User: I want to learn what makes a minibinder better against O-acetyl-ADP-ribose deacetylase, a bacterial enzyme. Here are the two chains.
Target: MLEACRRLGGCPTGEARLTEGYLLPARYVIHTVGPVWQGGDCGEPALLAACYRNSLALAARQGVASIAFPAISCGVYGYPLEAACALAVTTLRHWLSGCDHPLLEVRLVAFDALALRAYQRALEA
Starting binder: GRPVRIRALRPSRRAIERARRILLRLLRRHGFSEDEARAIADANAAVVADLMERRRLGLRDDYAAVFPSPDPREEFYRDLAREIQ

Computed backbone of the complex, before any changes:
């Protein structure tokens, strides 16, 4: 994972970078580096929240109407799924209510049924 | 302002598996190590599957996709676009 980030110009954990979508069915692609889970006492929640905020800010600056997020840090990076999904939803809600932006939709794209249910529980809270 | 809709969704398991295979093939071609390619493909497969579905449905381009993903070189994204048509 760090090697891929170095190839991308060294995007630090918590930061995001935007590129054109070229021929993809997305106008833009946003690259972000989530934390590797180390037990929760190395700033991982703050870094994960920063991934969401910085990605939202980049998308909003470009005037897009919608953005899709994966479950950042939840695969081999080891962030506990329920906590990551709850943090994602909390961070999105806070950011979207706290500033002017053109977004109409945020899509949380789950990789499996457990992730989908975790997002659904977070959205219900 | 308009209300913002936050939606949770899951592409089909078959679509995610296909997206993962495409990503893995392209990442290997673009010089990522096997471990890097697997990690990146796993992390991005669901969003790529969502893109594949959007392409099939003809949905409009006012959309940003978030990838914990590789080099933003145009060549990679052009290859990906060809594969998910």
């Amino acid at each position: 994972m760090l090697e891929a980030c170095r190839r991308l110009g060294g995007c630090p954990t918590g930061e995001a970078r935007l590129t054109e979508g070229y021929l993809l069915p997305a106008r833009y692609v946003i690259h972000t580096v989530g934390p590797v889970w180390q037990g929760g006492d190395c700033g991982e929640p703050a870094l994960l929240a920063a991934c969401y905020r910085n990605s939202l800010a980049l998308a909003a600056r470009q005037g897009v109407a919608s953005i899709a997020f994966p479950a950042i840090s939840c695969g081999v990076y080891g962030y506990p799924l329920e906590a990551a999904c709850a943090l994602a939803v909390t961070t999105l809600r806070h950011w979207l209510s706290g500033c002017d932006h053109p977004l109409l939709e945020v899509r949380l794209v789950a990789f499996d049924a457990l992730a989908l249910r975790a997002y659904q529980r977070a959205l219900e809270a | 302002g308009r209300p913002v809709r936050i939606r949770a969704l899951r592409p089909s398991r078959r679509a995610i598996e296909r997206a993962r295979r495409i990503l893995l093939r392209l990442l290997r071609r673009h010089g990522f190590s096997e471990d890097e390619a697997r990690a990146i493909a796993d992390a991005n497969a669901a969003v790529v599957a969502d893109l594949m579905e959007r392409r099939r449905l003809g949905l409009r381009d006012d959309y940003a996709a978030v990838f914990p993903s590789p080099d933003p070189r145009e060549e990679f994204y052009r290859d990906l676009a060809r594969e998910i048509q």
How does the starting design sit?

Model: Two binder strands line up against the target. Strand 1, residues 5 to 9, pairs backbone to backbone with target residues Leu104 to Ala110, while Val4 and Ile6 pack on nonpolar target side chains. Strand 2, residues 62 to 68, pairs with target residues around Tyr28 to Thr32 and Ala65 to Ala68. Binder helix 2 places Asp50 in a salt bridge with target Arg107, and helix 3 rests Tyr77 and Leu80 near target Leu24. The structures and the binding effects are all modelled on a computer; none is measured. This design is the reference until a variant is predicted to beat it.

User: Take P72E and E74I, in the loop before helix 3 and at that helix's start. What's the predicted verdict?

Model: Indifferent: no real change in predicted binding. Pro72 packs on target Leu8, whereas Glu72 packs on target Arg17 and His31. Ile74 stays on target Tyr22, as Glu74 does. One set of modest contacts probably replaces another. The reference stays.

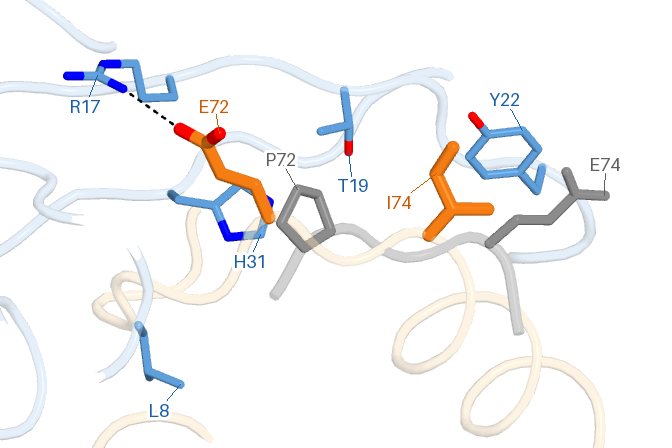
P72E and E74I, with the old side chains gray, the new ones orange and target residues including Leu8, Arg17, Tyr22 and His31 blue. In every panel, a dashed line is a polar contact in that particular model; the text goes by what most predictions agree on, which may be fewer bonds.

User: Does pairing P3K, near the binder's start, with L9E in strand 1 compromise predicted binding relative to the reference?

Model: No, it is predicted to match it. Residue 3 has little contact with target Leu104 either way. Leu9 packs on target Arg107 and Val109; Glu9 gives that up for a salt bridge with Arg107. Backbone pairing with target Leu108 and Ala110 survives, and the new charge pair plausibly offsets the lost packing. The reference stays.

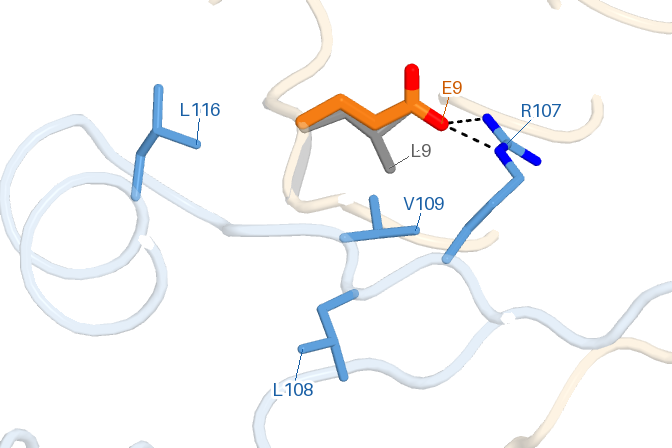
L9E beside target Arg107, Leu108, Val109 and Leu116.

User: Do R55E in helix 2 and I84F in helix 3 favor binding or disfavor it?

Model: Neither, by the prediction. Arg55 packs on target Pro25 and its side chain hydrogen-bonds to the backbone of target Leu23. Glu55 keeps only the packing. Phe84 still covers Pro25, as Ile84 does, and adds target Leu24. That extra nonpolar contact may make up for the lost hydrogen bond. The reference is unchanged.

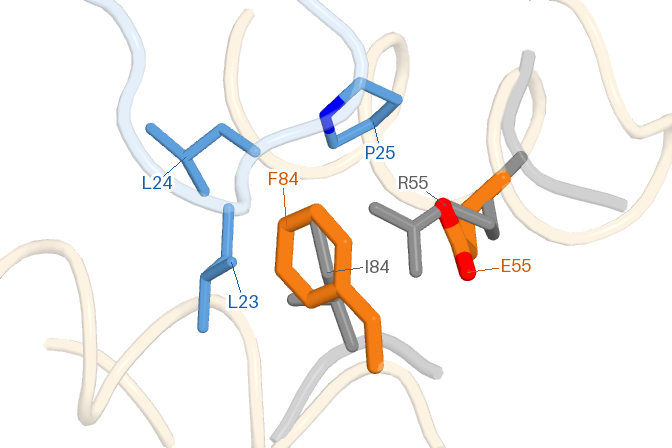
R55E and I84F near target Leu23, Leu24 and Pro25.

User: What's the predicted verdict on R5K in strand 1 with E36D in helix 2?

Model: Indifferent: no real change expected. Lys5 keeps the backbone pairing with target Leu104 and Val106. Glu36 has a salt bridge with target Arg7 but also sits near target Glu3, a like charge; the shorter Asp36 has no steady target contact. Losing an attraction and a repulsion together may roughly cancel. The reference stays.

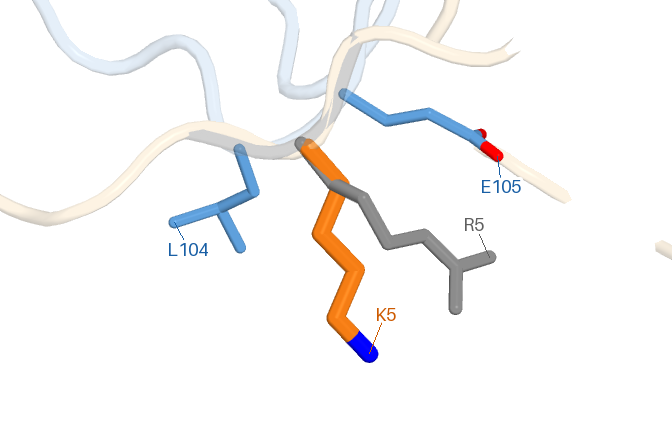
R5K beside target Leu104 and Glu105.

User: Does Y63S in strand 2, together with D71E in the loop after it, compromise predicted binding?

Model: No, it is a predicted improvement. Tyr63 packs on target Ala26, Ser66 and Ala68; Ser63 keeps only Ser66, yet holds the backbone pairing with target Arg27 and Tyr28. Asp71 has scant target contact, while Glu71 packs on target Thr19 and His31. The longer acid's added reach may help, but the two swaps come together, so neither can claim the gain. Both carry forward, and this variant becomes the reference.

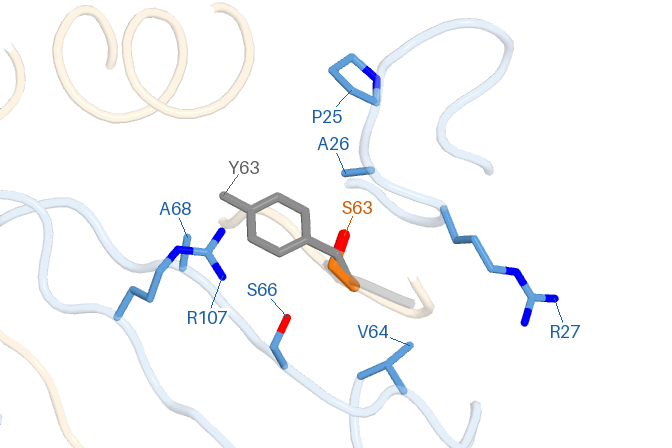
Y63S near target residues including Ala26, Arg27, Ser66 and Ala68.

User: Against that new reference, do F67K at the end of strand 2 and L80A in helix 3 favor binding or disfavor it?

Model: They disfavor it, by the prediction. Phe67 packs on target Val29 and His31 and pairs through its backbone with target Ile30. Lys67 loses all of that, leaving only slight contact. Ala80 also loses Leu80's packing on target Leu24. A charged side chain likely suits this largely nonpolar patch poorly, though the trimmed leucine may share the blame. Neither swap is kept.

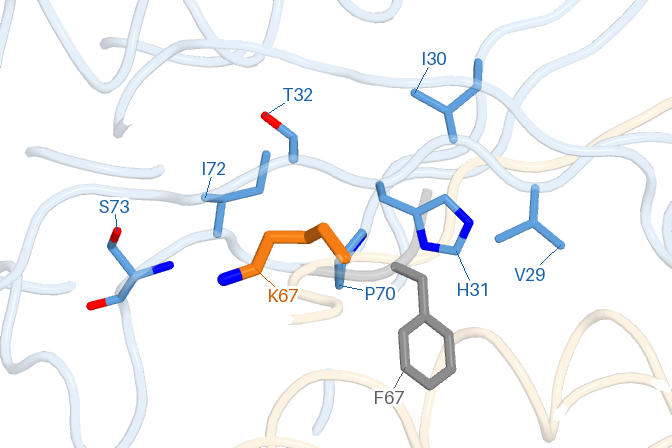
F67K near target residues including Val29, Ile30, His31 and Thr32.

User: What's the predicted verdict on P3V and R5F, both near the binder's start?

Model: Indifferent: no real change in predicted binding. Val3 touches target Leu104 as lightly as Pro3 does. Phe5 loses Arg5's salt bridge with target Glu105 but keeps the backbone pairing with target Leu104 and Val106. That shared backbone pairing may matter more here than the side chain. The reference stays.

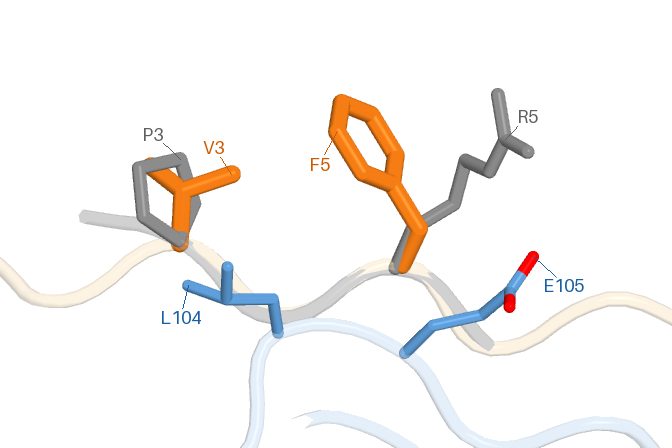
R5F and P3V beside target Leu104 and Glu105.

User: Does V4I, just before strand 1, along with P70K in the loop after strand 2, compromise predicted binding relative to the reference?

Model: No, it is predicted to match it. Ile4 keeps Val4's packing on target Leu96, His101, Leu103 and Leu104, losing only Glu105. Residue 70 grazes target His31 before and after. Valine and isoleucine are both nonpolar and similar in size, so a similar result is reasonable. The reference stays.

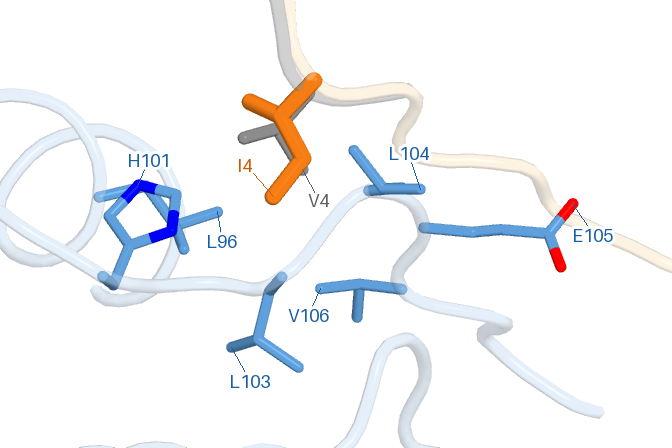
V4I among target residues including Leu96, His101, Leu103 and Leu104.

User: Do R7N in strand 1 and D62Q in strand 2 favor binding or disfavor it?

Model: Neither, it seems from the prediction. Arg7 has a salt bridge with target Glu105, which Asn7 replaces with a hydrogen bond. Asp62 has one with target Arg27, which Gln62 loses. Both positions keep their backbone pairing, residue 7 with target Val106 and Leu108, residue 62 with target Ala65 and Ser66. That may be why losing two charge pairs costs so little. The reference stays.

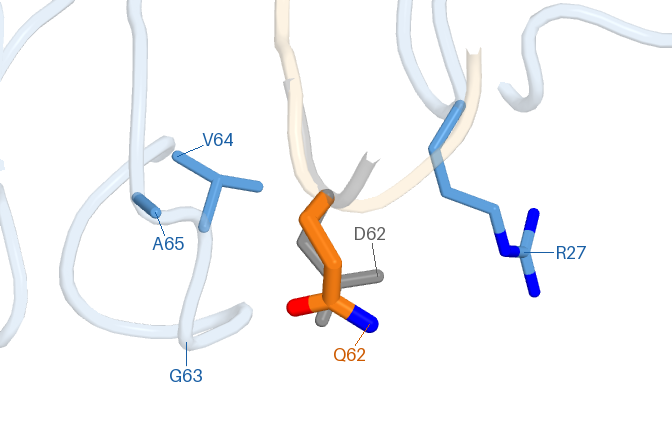
D62Q near target Arg27, Gly63, Val64 and Ala65.

User: What's the predicted verdict on A8V in strand 1 with P72K in the loop before helix 3?

Model: Indifferent: no real change expected. Ala8 packs on target Tyr119 alone, while Val8 also reaches target Leu108, Leu116 and Leu123. Meanwhile Lys72 mostly gives up Pro72's packing on target His31, and binder Ile6 loses target Leu92. The added nonpolar contact may be spent on those losses. The reference stays.

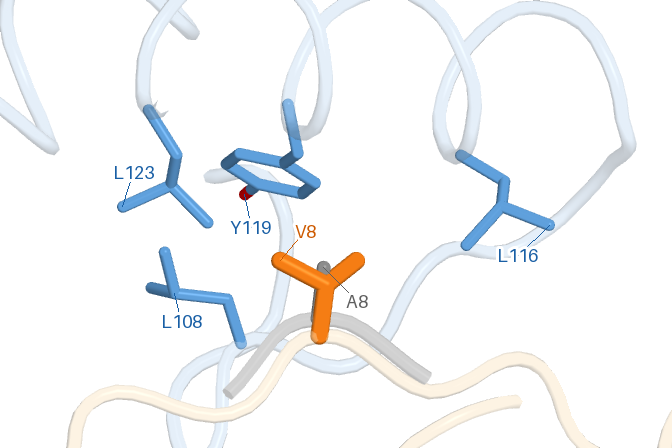
A8V among target Leu108, Leu116, Tyr119 and Leu123.

User: Does A64V in strand 2, with E74P at the start of helix 3, compromise predicted binding?

Model: No, it is predicted to match the reference. Ala64 packs on target Ile30; Val64 adds target Tyr28, Ala59, Val64 and Ile67, with backbone pairing to target Ser66 and Ala68 intact. Pro74 still packs on target Tyr22, as Glu74 does. The contacts alone would suggest a gain, so they don't explain the flat result. The reference stays.

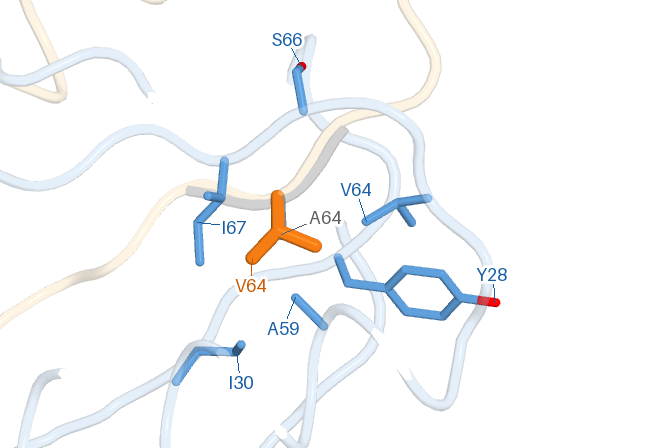
A64V among target residues including Tyr28, Ile30, Ala59 and Ile67.

User: Do F67V in strand 2 and Y77R in helix 3 favor binding or disfavor it?

Model: They disfavor it, by the prediction. Val67 still packs on target Val29 and His31 and keeps its backbone pairing with target Ile30. Tyr77 packs on target Tyr22, Leu24, Val29 and His31 and hydrogen-bonds to His31; Arg77 packs only on target Thr19. Losing the aromatic side chain's broad contact is the likelier cause, though this variant doesn't isolate it. The reference stays.

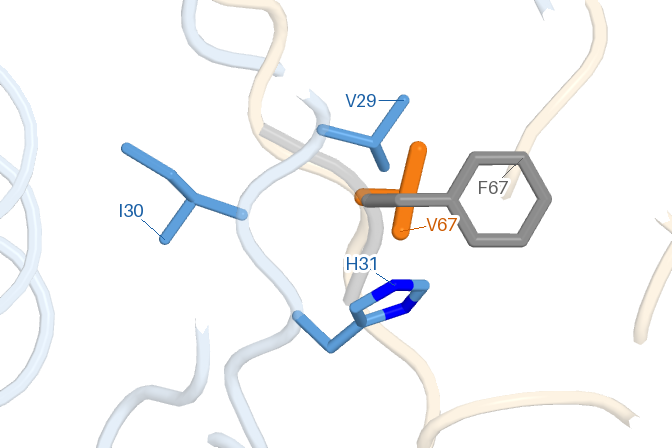
F67V beside target Val29, Ile30 and His31.

User: What's the predicted verdict on R10I, in the loop after strand 1, with D62E in strand 2?

Model: Indifferent: no real change in predicted binding. Ile10 keeps Arg10's packing on target Ala110, Asp112 and Leu116, losing only Phe111. Glu62 keeps both the salt bridge with target Arg27 and the backbone pairing with target Ala65 and Ser66. Aspartate and glutamate carry the same charge, which fits the small effect. The reference stays.

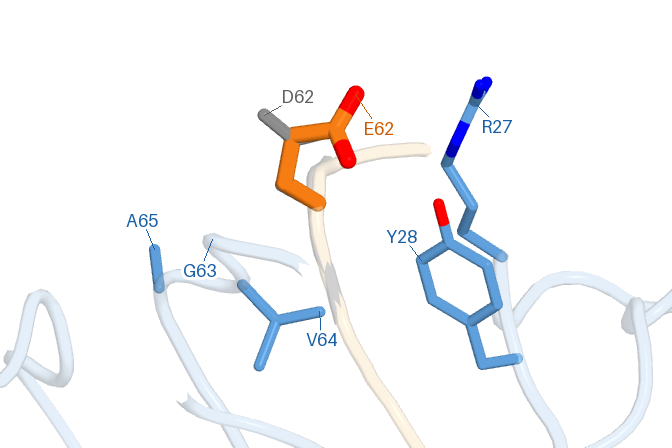
D62E near target residues including Arg27, Val64 and Ala65.

User: Does combining D62Q with A64K, two positions apart in strand 2, compromise predicted binding relative to the reference?

Model: Yes, it is predicted to compromise it. Gln62 loses the salt bridge with target Arg27 and the backbone pairing with target Ala65 and Ser66. Lys64 packs on target Ile30, Thr32, Ser55 and Phe69, but its backbone pairing with Ser66 goes, and binder Ser63 loses its pairing with target Arg27 and Tyr28. D62Q is tolerated alongside R7N, so the bulky, charged Lys64 is the likelier source of the disruption, though not a proven one. The reference stays.

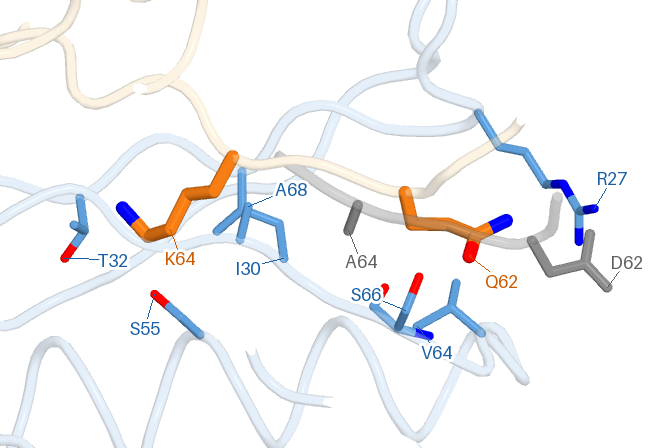
A64K and D62Q, with the old binder laid onto the new pose, near target residues including Arg27, Ile30, Ser55 and Ser66.

User: Do L9M in strand 1 and D50Q in helix 2 favor binding or disfavor it?

Model: Neither, by the prediction. Met9 repeats Leu9's packing on target Arg107 and Val109, and its backbone pairing too. Gln50 still packs on target Val109 but loses Asp50's salt bridge with Arg107. Swapping one flexible nonpolar side chain for another plausibly changes little, and the lost charge pair seems affordable here. The reference stays.

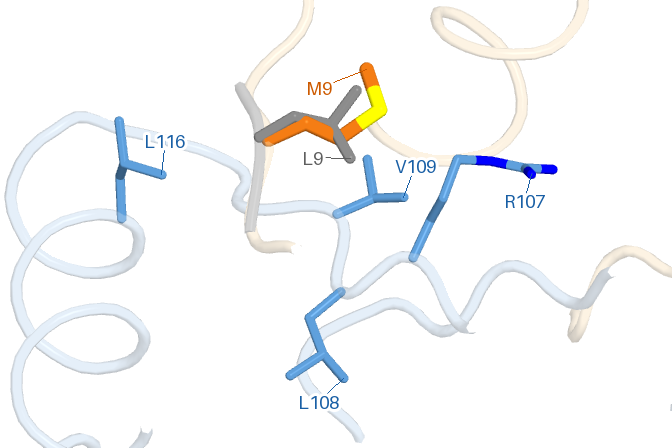
L9M beside target Arg107, Leu108, Val109 and Leu116.

User: What's the predicted verdict on V4D, just before strand 1, with A81K in helix 3?

Model: Unfavorable: weaker predicted binding. Val4 packs on target Leu96, His101, Leu103, Leu104 and Glu105. Asp4 trades all of it for a salt bridge with target Arg93, and neighboring Arg5 loses its backbone pairing with Leu104. Lys81 packs on target Tyr22 and Leu24, where Ala81 has Leu23 and Leu24. A charge among leucines is a likely problem, but the swaps aren't separated. The reference stays.

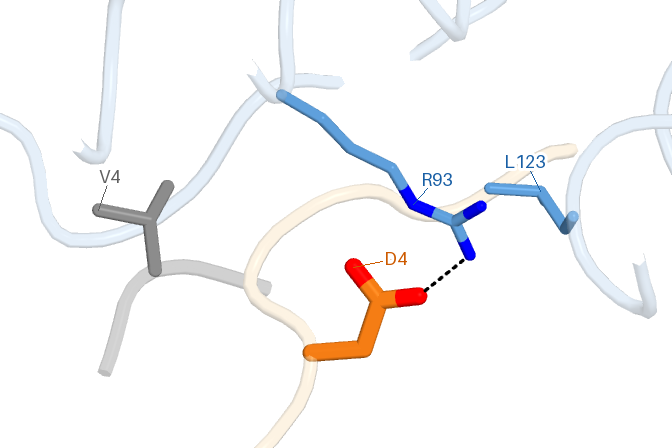
V4D, with the old binder laid onto the new pose, near target Arg93 and Leu123.

User: Does P11H, in the loop after strand 1, with S63Y, which restores the starting tyrosine, compromise predicted binding?

Model: No, it is predicted to match the reference. His11 nearly loses Pro11's packing on target Val109. Tyr63 regains target Ala26 and Ala68 and keeps the backbone pairing with target Arg27 and Tyr28. Since the tyrosine returns at no clear cost, Ser63 may not be the main source of the earlier gain, though P11H clouds that reading. The reference stays.

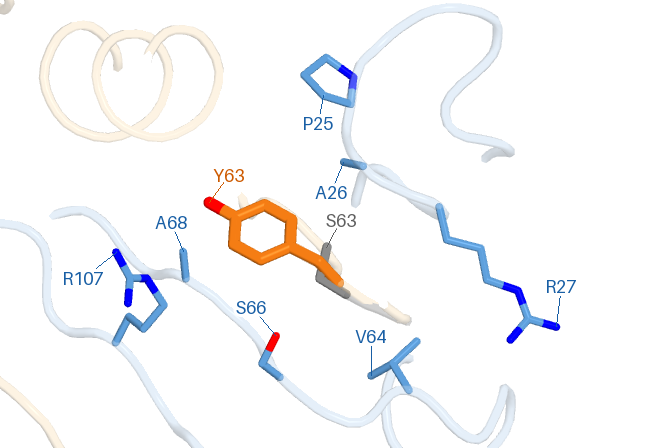
S63Y near target residues including Ala26, Arg27, Ser66 and Ala68.

User: Do R5E in strand 1 and P68N at the end of strand 2 favor binding or disfavor it?

Model: They favor it, by the prediction. Glu5 gives up Arg5's salt bridge with target Glu105 and sits near that like charge, yet keeps the backbone pairing with target Leu104 and Val106. Pro68 packs on target Pro70; Asn68's side chain instead hydrogen-bonds to the backbone of target Gly34. That polar contact may help, whereas nothing in Glu5's contacts explains a gain. The credit stays shared. Both swaps carry forward, and this variant becomes the reference.

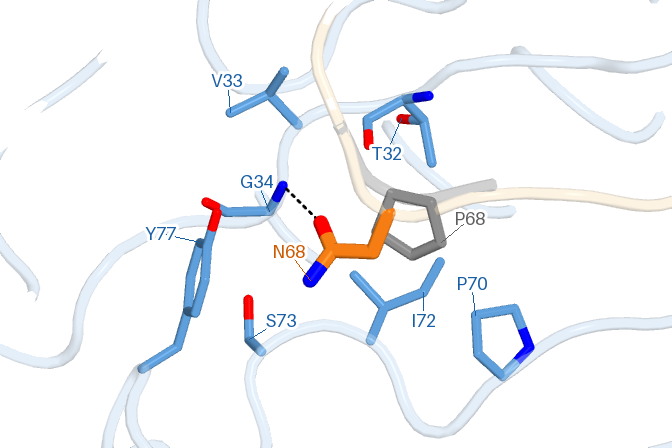
P68N near target residues including Thr32, Gly34, Pro70 and Tyr77.

User: Which design is the best overall?

Model: That last variant. It carries R5E, Y63S, P68N and D71E, and is predicted to bind better than the starting design.
Final binder: GRPVEIRALRPSRRAIERARRILLRLLRRHGFSEDEARAIADANAAVVADLMERRRLGLRDDSAAVFNSPEPREEFYRDLAREIQ

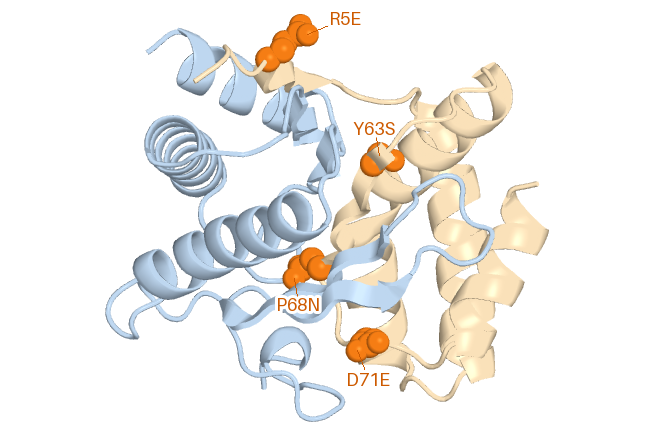
The whole final complex, target pale blue and binder pale orange, with the side chains that differ from the start as orange spheres.

User: So what does this target want from a binder?

Model: The predictions favor two strands that keep their backbone pairing, with nonpolar side chains at the key contacts. At binder position 4, keep valine or isoleucine against target Leu96, Leu103 and Leu104; the variant with aspartate there is predicted to be weaker. At 67, a nonpolar residue should face target Val29 and His31. Phenylalanine is the safe choice, lysine appears in a weaker variant, and valine is unresolved because it was only tried with Y77R. At 77, tyrosine looks worth keeping for its packing and its hydrogen bond to target His31. At 64, stay small or nonpolar: alanine and valine hold up, while lysine coincides with broken strand pairing.

Other positions are more forgiving. Position 5 accepts arginine, lysine, phenylalanine or glutamate while its backbone pairing holds, and position 9 accepts leucine, methionine or glutamate. At 62, an acid can meet target Arg27, but that salt bridge alone doesn't seem decisive. Asparagine at 68 and glutamate at 71 are promising, each seen only in a pair of swaps. Above all, avoid putting charge into the nonpolar contacts at 4 and 67, and don't count on a new salt bridge to repay lost packing: it may do so at 9, but apparently not at 4.